# Fitting a helical minibinder to CheD

This site on CheD, a probable chemoreceptor glutamine deamidase from Alphaproteobacteria, poses a mixed chemical problem. A helix presents aromatic and aliphatic side chains right beside charged ones, and a separate stretch near the C-terminus offers more greasy surface. A binder has to cover the hydrophobic parts without leaving nearby polar groups short of partners.

Target sequence: MALCLSDSQMWPDQTDDIFVAQGEFQVSDAPDVVLKTLLGSCVATCLFDPVARVGGMNHFLLATGPDGDSHSERYGLFAMEILINGLLKLGARKSRLRAKIFGGATMSGRMGHIGAKNCEFAISFLEIEGMPVVGSSLGGQQARAIRFTPTTGRVSQLLVDDDEADVVMRQAQNQSLDDIQFFGK

Starting 94-residue minibinder: SKVEKRIELGKKDIEKLKKDLKEMKELLEKGKEDEKLEDFAKDFVKNMPQLALEFLKDSKKAKNNEELMKILIKYREKELEFFKKLFKQYVESQ

Structure prediction before any mutation:
């Protein structure tokens, strides 16, 4: 039997899966729910409480600059606390939360450090909060398709080939402020 | 508390975004976009990488600084709406 894999079948399109887009989060205690996302230099943080059987995912692109007090750093802090507090409202306990983190691909060009910065933020935040990272797949140069089951903490990952990752990678490649054409006098 | 401080900083961020947008629109209306266009663009790319990539792509379509400022305003409005939504979610989560 020949299995034809189309673009829609590279990431299985199941109607009960919930896509977590960039800048979004989801929490669930429903056993049939699967959260999915597509990651380039962004990081998905999957948190789960294996006792309460509650979990959630955020998908966030974090700060890129050396300025530690920028409002983009606050985006990351807000996103993480929103996710944690959403889980607590569903009955999770913070002391039982475990983490799996994915993404942070390194892109070429002047914004090629974004993936590393996202990883550093996520790892540092989770360490400070005392949440053990029990699984990870970070860095590299390929995009990732992630499926996460909130009630079990199970994750499946598919590395996306260069043709399907090109949108994310080309947007980062050779892009910089110096590429902006300002029209002079 | 840490939460109260973060809320105050988030409010200041929103105020700054609104103020910058108002100034950009005023400069555009007066035909004075050249005065601060580069500074506004640098600030945006530095602080909003999620949208900066799309802005950089669209900026290549601009034929003059007026069009470039219009594109930048479009993306700064998206930034404001994104941050307002995130900030509201943060406050409600507390």
């Amino acid at each position: 039997m020949a299995l034809c894999l189309s673009d829609s079948q590279m990431w299985p399109d199941q109607t009960d899966d919930i896509f977590v887009a960039q800048g979004e989060f989801q929490v669930s205690d429903a056993p049939d729910v699967v959260l999915k996302t597509l990651l380039g230099s962004c990081v998905a943080t999957c948190l789960f409480d294996p006792v309460a059987r509650v979990g959630g995912m955020n998908h966030f692109l974090l700060a890129t600059g050396p300025d530690g007090d920028s409002h983009s750093e606050r985006y990351g802090l807000f996103a993480m606390e929103i996710l944690i507090n959403g889980l607590l409202k569903l009955g999770a306990r913070k002391s039982r939360l475990r983490a799996k983190i994915f993404g942070g691909a390194t892109m070429s060009g002047r914004m090629g450090h974004i993936g590393a910065k996202n990883c550093e933020f996520a790892i540092s935040f989770l360490e400070i909060e005392g949440m053990p990272v029990v699984g990870s797949s970070l860095g590299g140069q390929q995009a990732r398709a992630i499926r996460f089951t909130p009630t079990t903490g199970r994750v499946s990952q598919l590395l996306v080939d260069d043709d399907e990752a090109d949108v994310v990678m080309r947007q980062a490649q050779n892009q910089s402020l110096d590429d902006i054409q300002f029209f002079g006098k | 508390s840490k939460v109260e401080k973060r809320i105050e900083l988030g409010k200041k961020d929103i105020e700054k975004l609104k103020k910058d947008l108002k100034e950009m629109k005023e400069l555009l209306e007066k035909g004075k976009e050249d005065e601060k266009l580069e500074d506004f663009a640098k600030d945006f790319v530095k602080n909003m990488p999620q949208l900066a990539l799309e802005f950089l792509k669209d900026s290549k379509k601009a034929k003059n600084n007026e069009e470039l400022m219009k594109i930048l305003i479009k993306y700064r409005e998206k930034e404001l709406e994104f941050f307002k939504k995130l900030f509201k979610q943060y406050v409600e989560s507390q």

Every structure and effect described here comes from computed predictions, with nothing measured at the bench. Swaps are always in the binder, and each variant is built on and compared with the working design, meaning the best one so far.

## Helix 1 and the end of helix 4

In p.Asp13Tyr, the outgoing helix 1 aspartate rests against target His71 and forms a salt bridge with target Arg74. Here's my read on the prediction: probably a loss in affinity. The tyrosine touches target His71, Arg74 and Tyr75, but the salt bridge is gone, as is the hydrogen bond from binder Tyr90 to target Glu81. Extra ring contact apparently does not repay those polar losses.

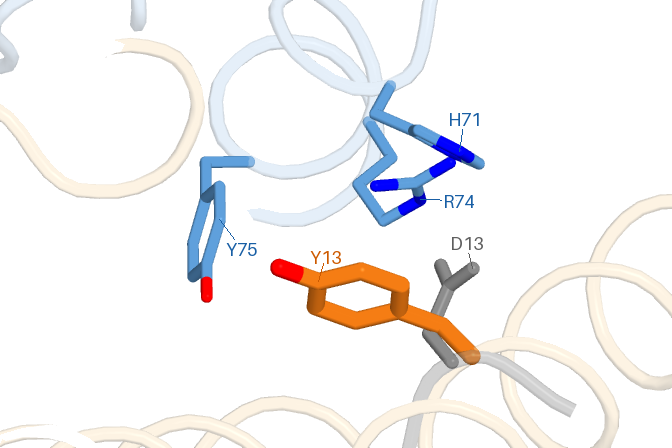
The p.Asp13Tyr swap beside target His71, Arg74 and Tyr75, with the old side chain gray, the new one orange and target residues blue. The close-ups each come from a single predicted structure, whose polar contacts are dashed; the description keeps to bonds found in a majority of the models.

The swap p.Ser93Ala removes a helix 4 hydroxyl. The serine touches target Ile82 and hydrogen-bonds to target Asn85 through both side chain and backbone. When this swap is applied, predicted binding weakens. Alanine stays against Asn85 and keeps the backbone bond, but loses the side-chain bond and the Ile82 contact. The link from binder Tyr90 to target Glu81 drops out too, so the hydroxyl may help settle this end of the helix.

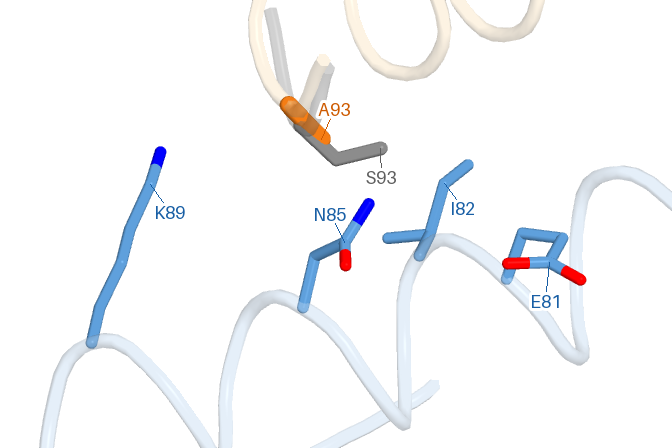
The p.Ser93Ala swap with target Glu81, Ile82, Asn85 and Lys89.

Two swaps come together in p.Leu86Ile + p.Gln94Trp. The helix 4 leucine sits against target Phe60, Tyr75, Phe78 and Ile82, while the terminal glutamine only grazes target Glu81 and Asn85. Predicted binding for the pair: likely better than that of the working design, so both are carried forward. Isoleucine trades Phe60 for target Ala79, and tryptophan lies against Glu81 and Asn85. Binder Leu17 and Phe83 also pick up target His71. A snugger branched side chain or the broad indole could be responsible, and this variant cannot separate them.

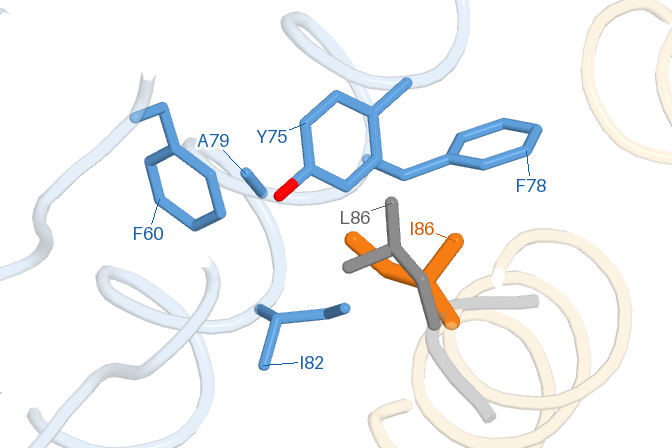
The p.Leu86Ile swap among target Phe60, Tyr75, Phe78, Ala79 and Ile82.

With p.Tyr90Phe, the residue in question is a helix 4 tyrosine that contacts target Phe78, Glu81 and Ile82 and hydrogen-bonds to Glu81. Checked computationally, it looks like a downgrade. Phenylalanine keeps the same ring contacts but cannot make the bond, and binder Trp94 loses touch with Glu81. Since only a hydroxyl is removed, its pairing with the carboxylate probably matters.

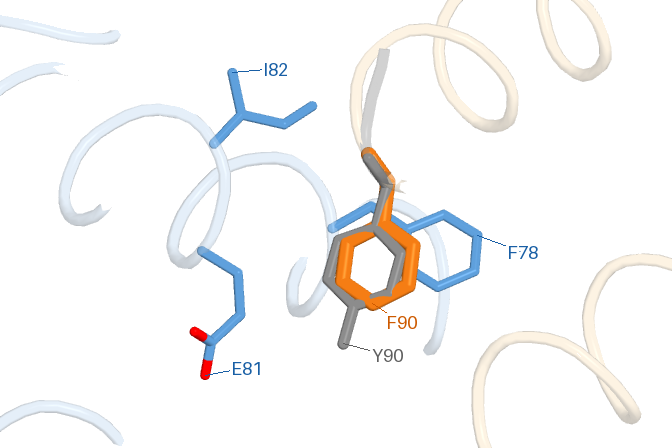
The p.Tyr90Phe swap next to target Phe78, Glu81 and Ile82.

## Around target His71, Leu177 and Phe183

In p.Asn47Asp + p.Pro49Val, the asparagine ending helix 2 touches target His71, and the proline starting helix 3 touches target Leu61 and Ala63. My read is a large loss in predicted affinity. No reliable bound arrangement emerges, so there are no new contacts to interpret. The added charge may be unwelcome, or the turn may need proline's rigidity, but neither swap can be blamed individually.

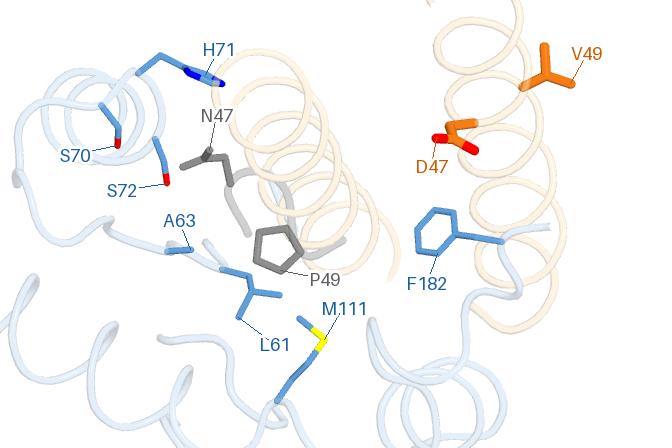
The p.Asn47Asp + p.Pro49Val variant laid onto the earlier pose, with target Leu61, Ala63, Ser70, His71, Ser72, Met111 and Phe182.

The pair p.Lys42Val + p.Glu79Thr replaces a helix 2 lysine lying against target Leu177 and a helix 4 glutamate hydrogen-bonded to target His71. With both applied, modelled contact with the target should weaken. Valine still reaches Leu177, whereas threonine finds no stable partner, and binder Leu17 and Phe82 lose target His71 and Tyr75, respectively. I suspect the missing hydrogen bond, though the valine could contribute.

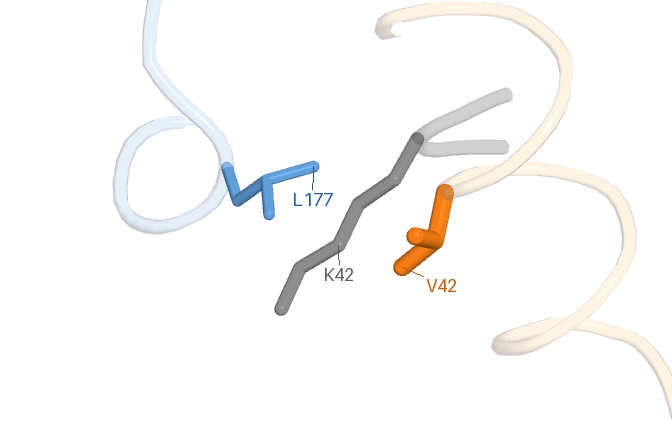
The p.Lys42Val swap beside target Leu177.

The swap p.Asn64Asp changes a loop asparagine that only brushes target Phe183. Expected affinity: likely about equal to that of the working design, which stays unchanged. Aspartate is just as peripheral, which probably explains why its charge makes little difference.

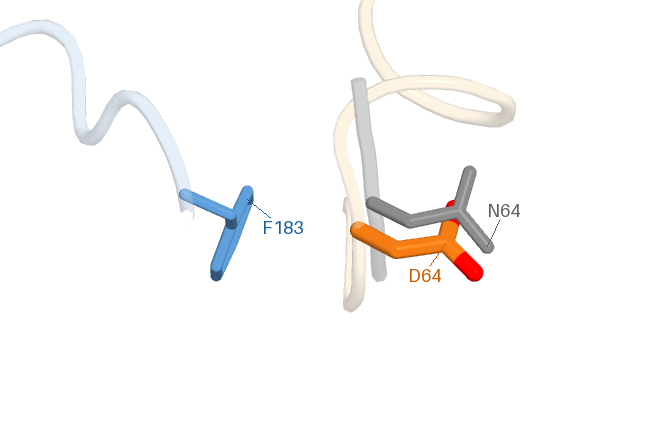
The p.Asn64Asp swap near target Phe183.

## Along helices 4 and 3

In p.Ile86Val, one methyl group is trimmed from the isoleucine that contacts target Tyr75, Phe78, Ala79 and Ile82. Checked in silico, it looks like a wash, and isoleucine stays. Valine holds on to Tyr75 and Phe78 while giving up the other two, suggesting that covering the aromatic pair is this position's main job.

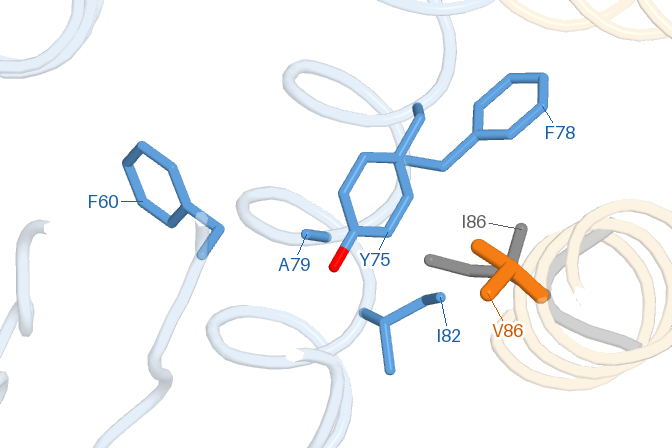
The p.Ile86Val swap among target Phe60, Tyr75, Phe78, Ala79 and Ile82.

For p.Lys57Leu, the starting point is a helix 3 lysine in marginal contact with target Gln171. My read on the model: probably no real difference, so the swap is not kept. Leucine hardly reaches Gln171 either, and binder Leu17 slips off target His71. A greasier side chain presumably gains little with so little to bury against.

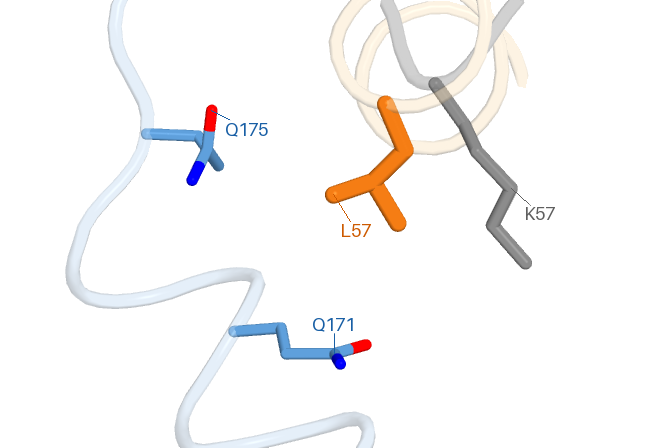
The p.Lys57Leu swap near target Gln171 and Gln175.

The swap p.Phe82Met replaces a helix 4 ring that lies against target Gly23 and Tyr75. When it is applied, predicted binding strengthens, and methionine joins the working design. It keeps Tyr75 and lets go of Gly23, so the contacts alone do not explain the gain. A flexible thioether chain may settle against the tyrosine more comfortably than a rigid ring does.

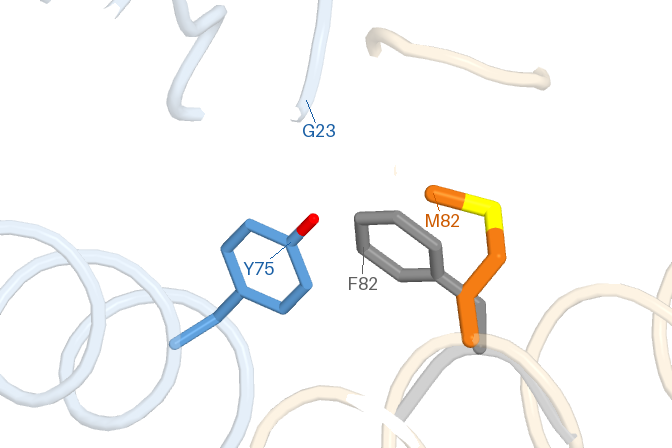
The p.Phe82Met swap with target Gly23 and Tyr75.

In p.Asp58Glu, the helix 3 aspartate has no consistent partner on the target. Predicted binding: likely on a par with the working design, which keeps its aspartate. Glutamate finds no partner either, as one might expect when the charge is conserved away from the interface.

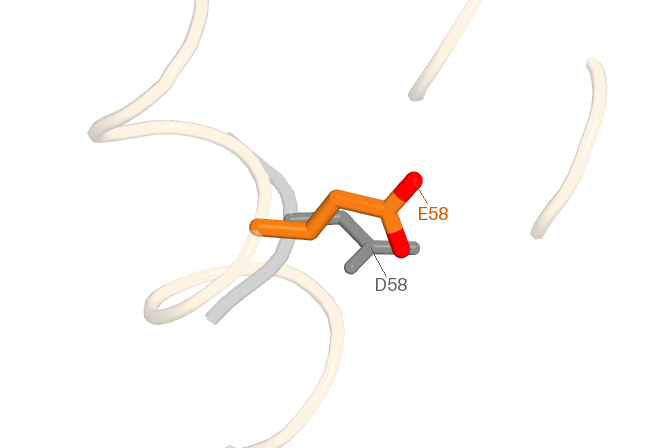
The p.Asp58Glu swap, with no target residue close enough to draw.

## The target's C-terminal stretch and His71

The swap p.Glu38Asp shortens a helix 2 glutamate that lies against target Phe182 and forms a salt bridge with target Lys185. Checked computationally, it looks like a major downgrade. Aspartate scarcely reaches Phe182, the bridge disappears and the binder shifts. Binder Leu37, Lys42 and Phe55 lose target Phe182, Leu177 and Ile180, respectively, and a new salt bridge from binder Lys46 to target Asp67 does not compensate. Glutamate's extra methylene seems to supply both the surface for the ring and the reach for the lysine.

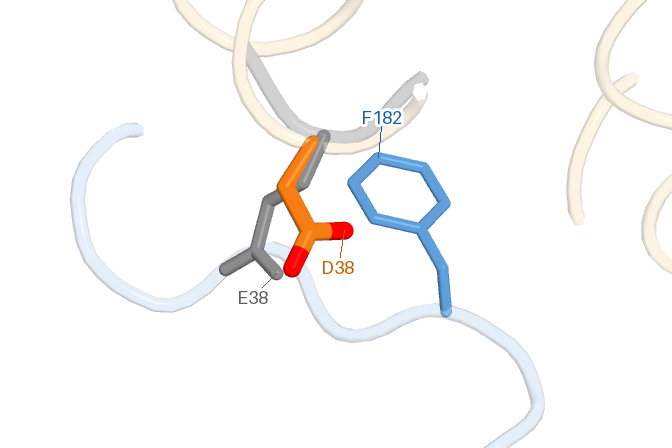
The p.Glu38Asp swap beside target Phe182, with the old binder laid onto the new pose.

In p.Leu53Tyr + p.Glu79Leu, the helix 3 leucine nestles against target Met111 and Ala172, and the glutamate is the one bonded to target His71. Here's my read: probably a steep fall in predicted affinity. The model cannot place this binder with any confidence. Tyrosine may crowd the leucine's niche, and leucine at 79 cannot hydrogen-bond through its side chain, so either or both could be responsible.

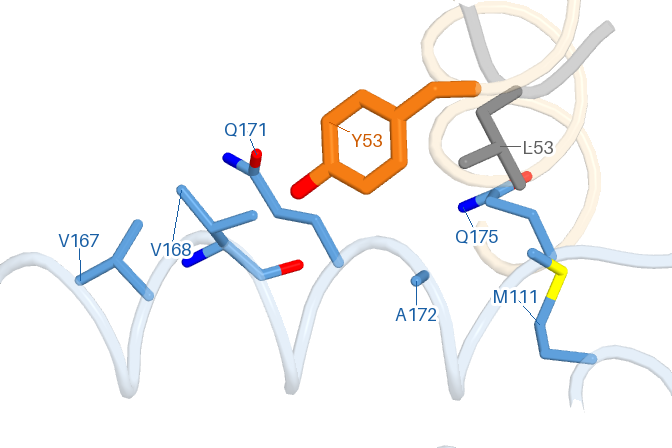
The p.Leu53Tyr swap laid onto the earlier pose, with target Met111, Val167, Val168, Gln171, Ala172 and Gln175.

The pair p.Lys32Thr + p.Leu56Tyr changes a helix 2 lysine with no lasting target contact and a helix 3 leucine touching target Gln175, Ser176 and Ile180. With these applied, modelled binding should persist about unchanged, and neither is adopted. Threonine stays out of contact, while tyrosine keeps Gln175 and exchanges the others for target Asp179. That looks like an even trade along an accommodating edge.

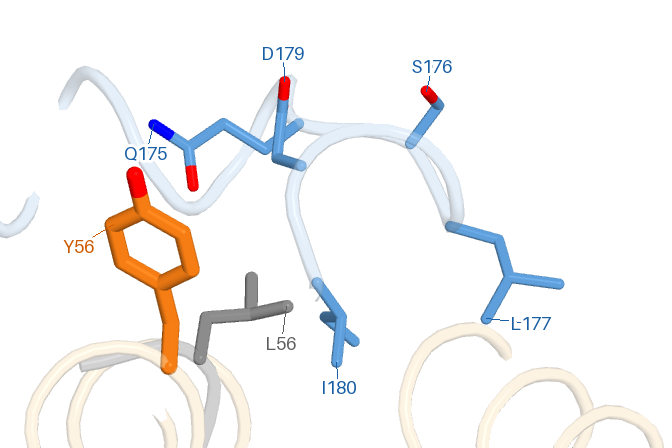
The p.Leu56Tyr swap with target Gln175, Ser176, Leu177, Asp179 and Ile180.

With p.Glu79Asn, the glutamate that hydrogen-bonds to target His71 is changed on its own. Expected affinity: likely far below that of the working design. Asparagine makes no steady contact, the binder moves, and binder Ser93 loses target Ile82. Polarity alone seems insufficient when the side chain is shorter and uncharged.

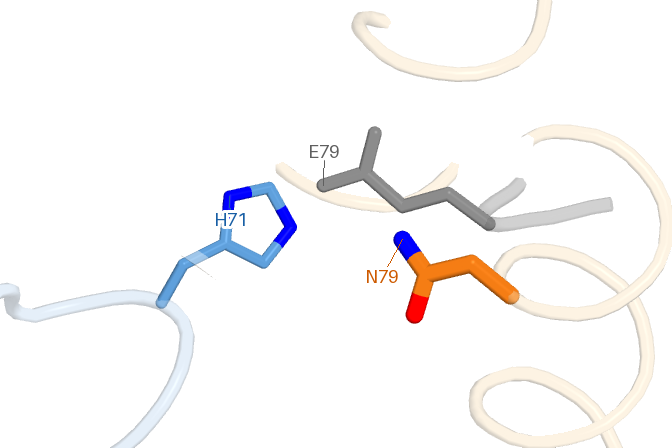
The p.Glu79Asn swap near target His71.

The swap p.Glu79Lys reverses the charge of that same partner of target His71. Checked in silico, it looks like a severe downgrade. Lysine finds no stable contact, and binder Phe83 loses target Phe78, although binder Asp13 gains a hydrogen bond to His71. Threonine, leucine, asparagine and lysine all lack glutamate's carboxylate, which suggests that this histidine wants a well-placed acidic acceptor.

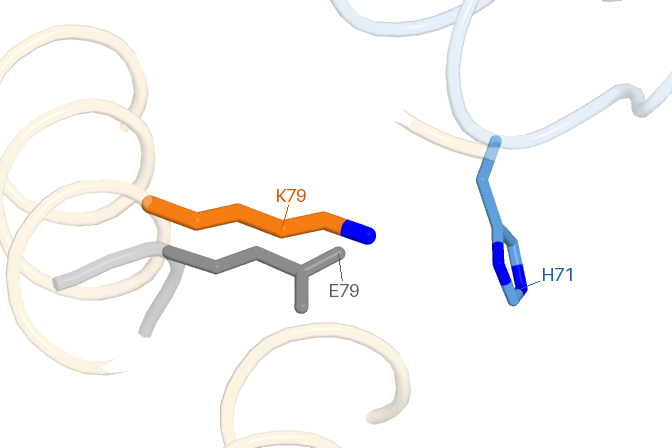
The p.Glu79Lys swap near target His71.

## What this target wants

The best design overall carries p.Phe82Met + p.Leu86Ile + p.Gln94Trp. It has a confidently modelled interface and is predicted to bind far better than the starting design.

Final sequence: SKVEKRIELGKKDIEKLKKDLKEMKELLEKGKEDEKLEDFAKDFVKNMPQLALEFLKDSKKAKNNEELMKILIKYREKELEMFKKIFKQYVESW

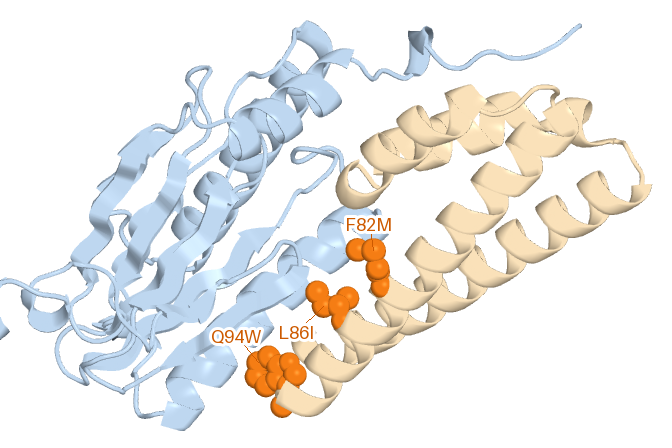
The final complex, with the target pale blue, the binder pale orange and the side chains that differ from the start as orange spheres.

The predictions favor hydrophobic cover from binder helix 4 over target Tyr75, Phe78 and Ile82. That means methionine over phenylalanine at binder position 82 and isoleucine or valine at 86, with Phe83 and Phe87 completing the modelled patch. Binder Trp94 rests on target Asn85, though its individual contribution is unresolved.

Around that patch, the predictions favor precisely matched polar groups. Binder Glu79 pairs with target His71, Asp13 with target Arg74, Tyr90 with target Glu81, and Ser93 with target Asn85. On the C-terminal stretch, binder Glu38 spans target Phe182 and Lys185, while binder Leu37, Ala41, Phe55 and Leu68, none of them varied, cover target Ile180 and Phe182.

They argue against shortening binder Glu38, replacing Glu79, removing the hydroxyls at 90 and 93, or trading the salt bridge at 13 for an aromatic ring. Binder Asn47, Pro49 and Leu53 are safest left alone, although the evidence there comes only from paired swaps. Binder positions 32, 56, 57, 58 and 64 tolerate the changes tried, with no predicted benefit.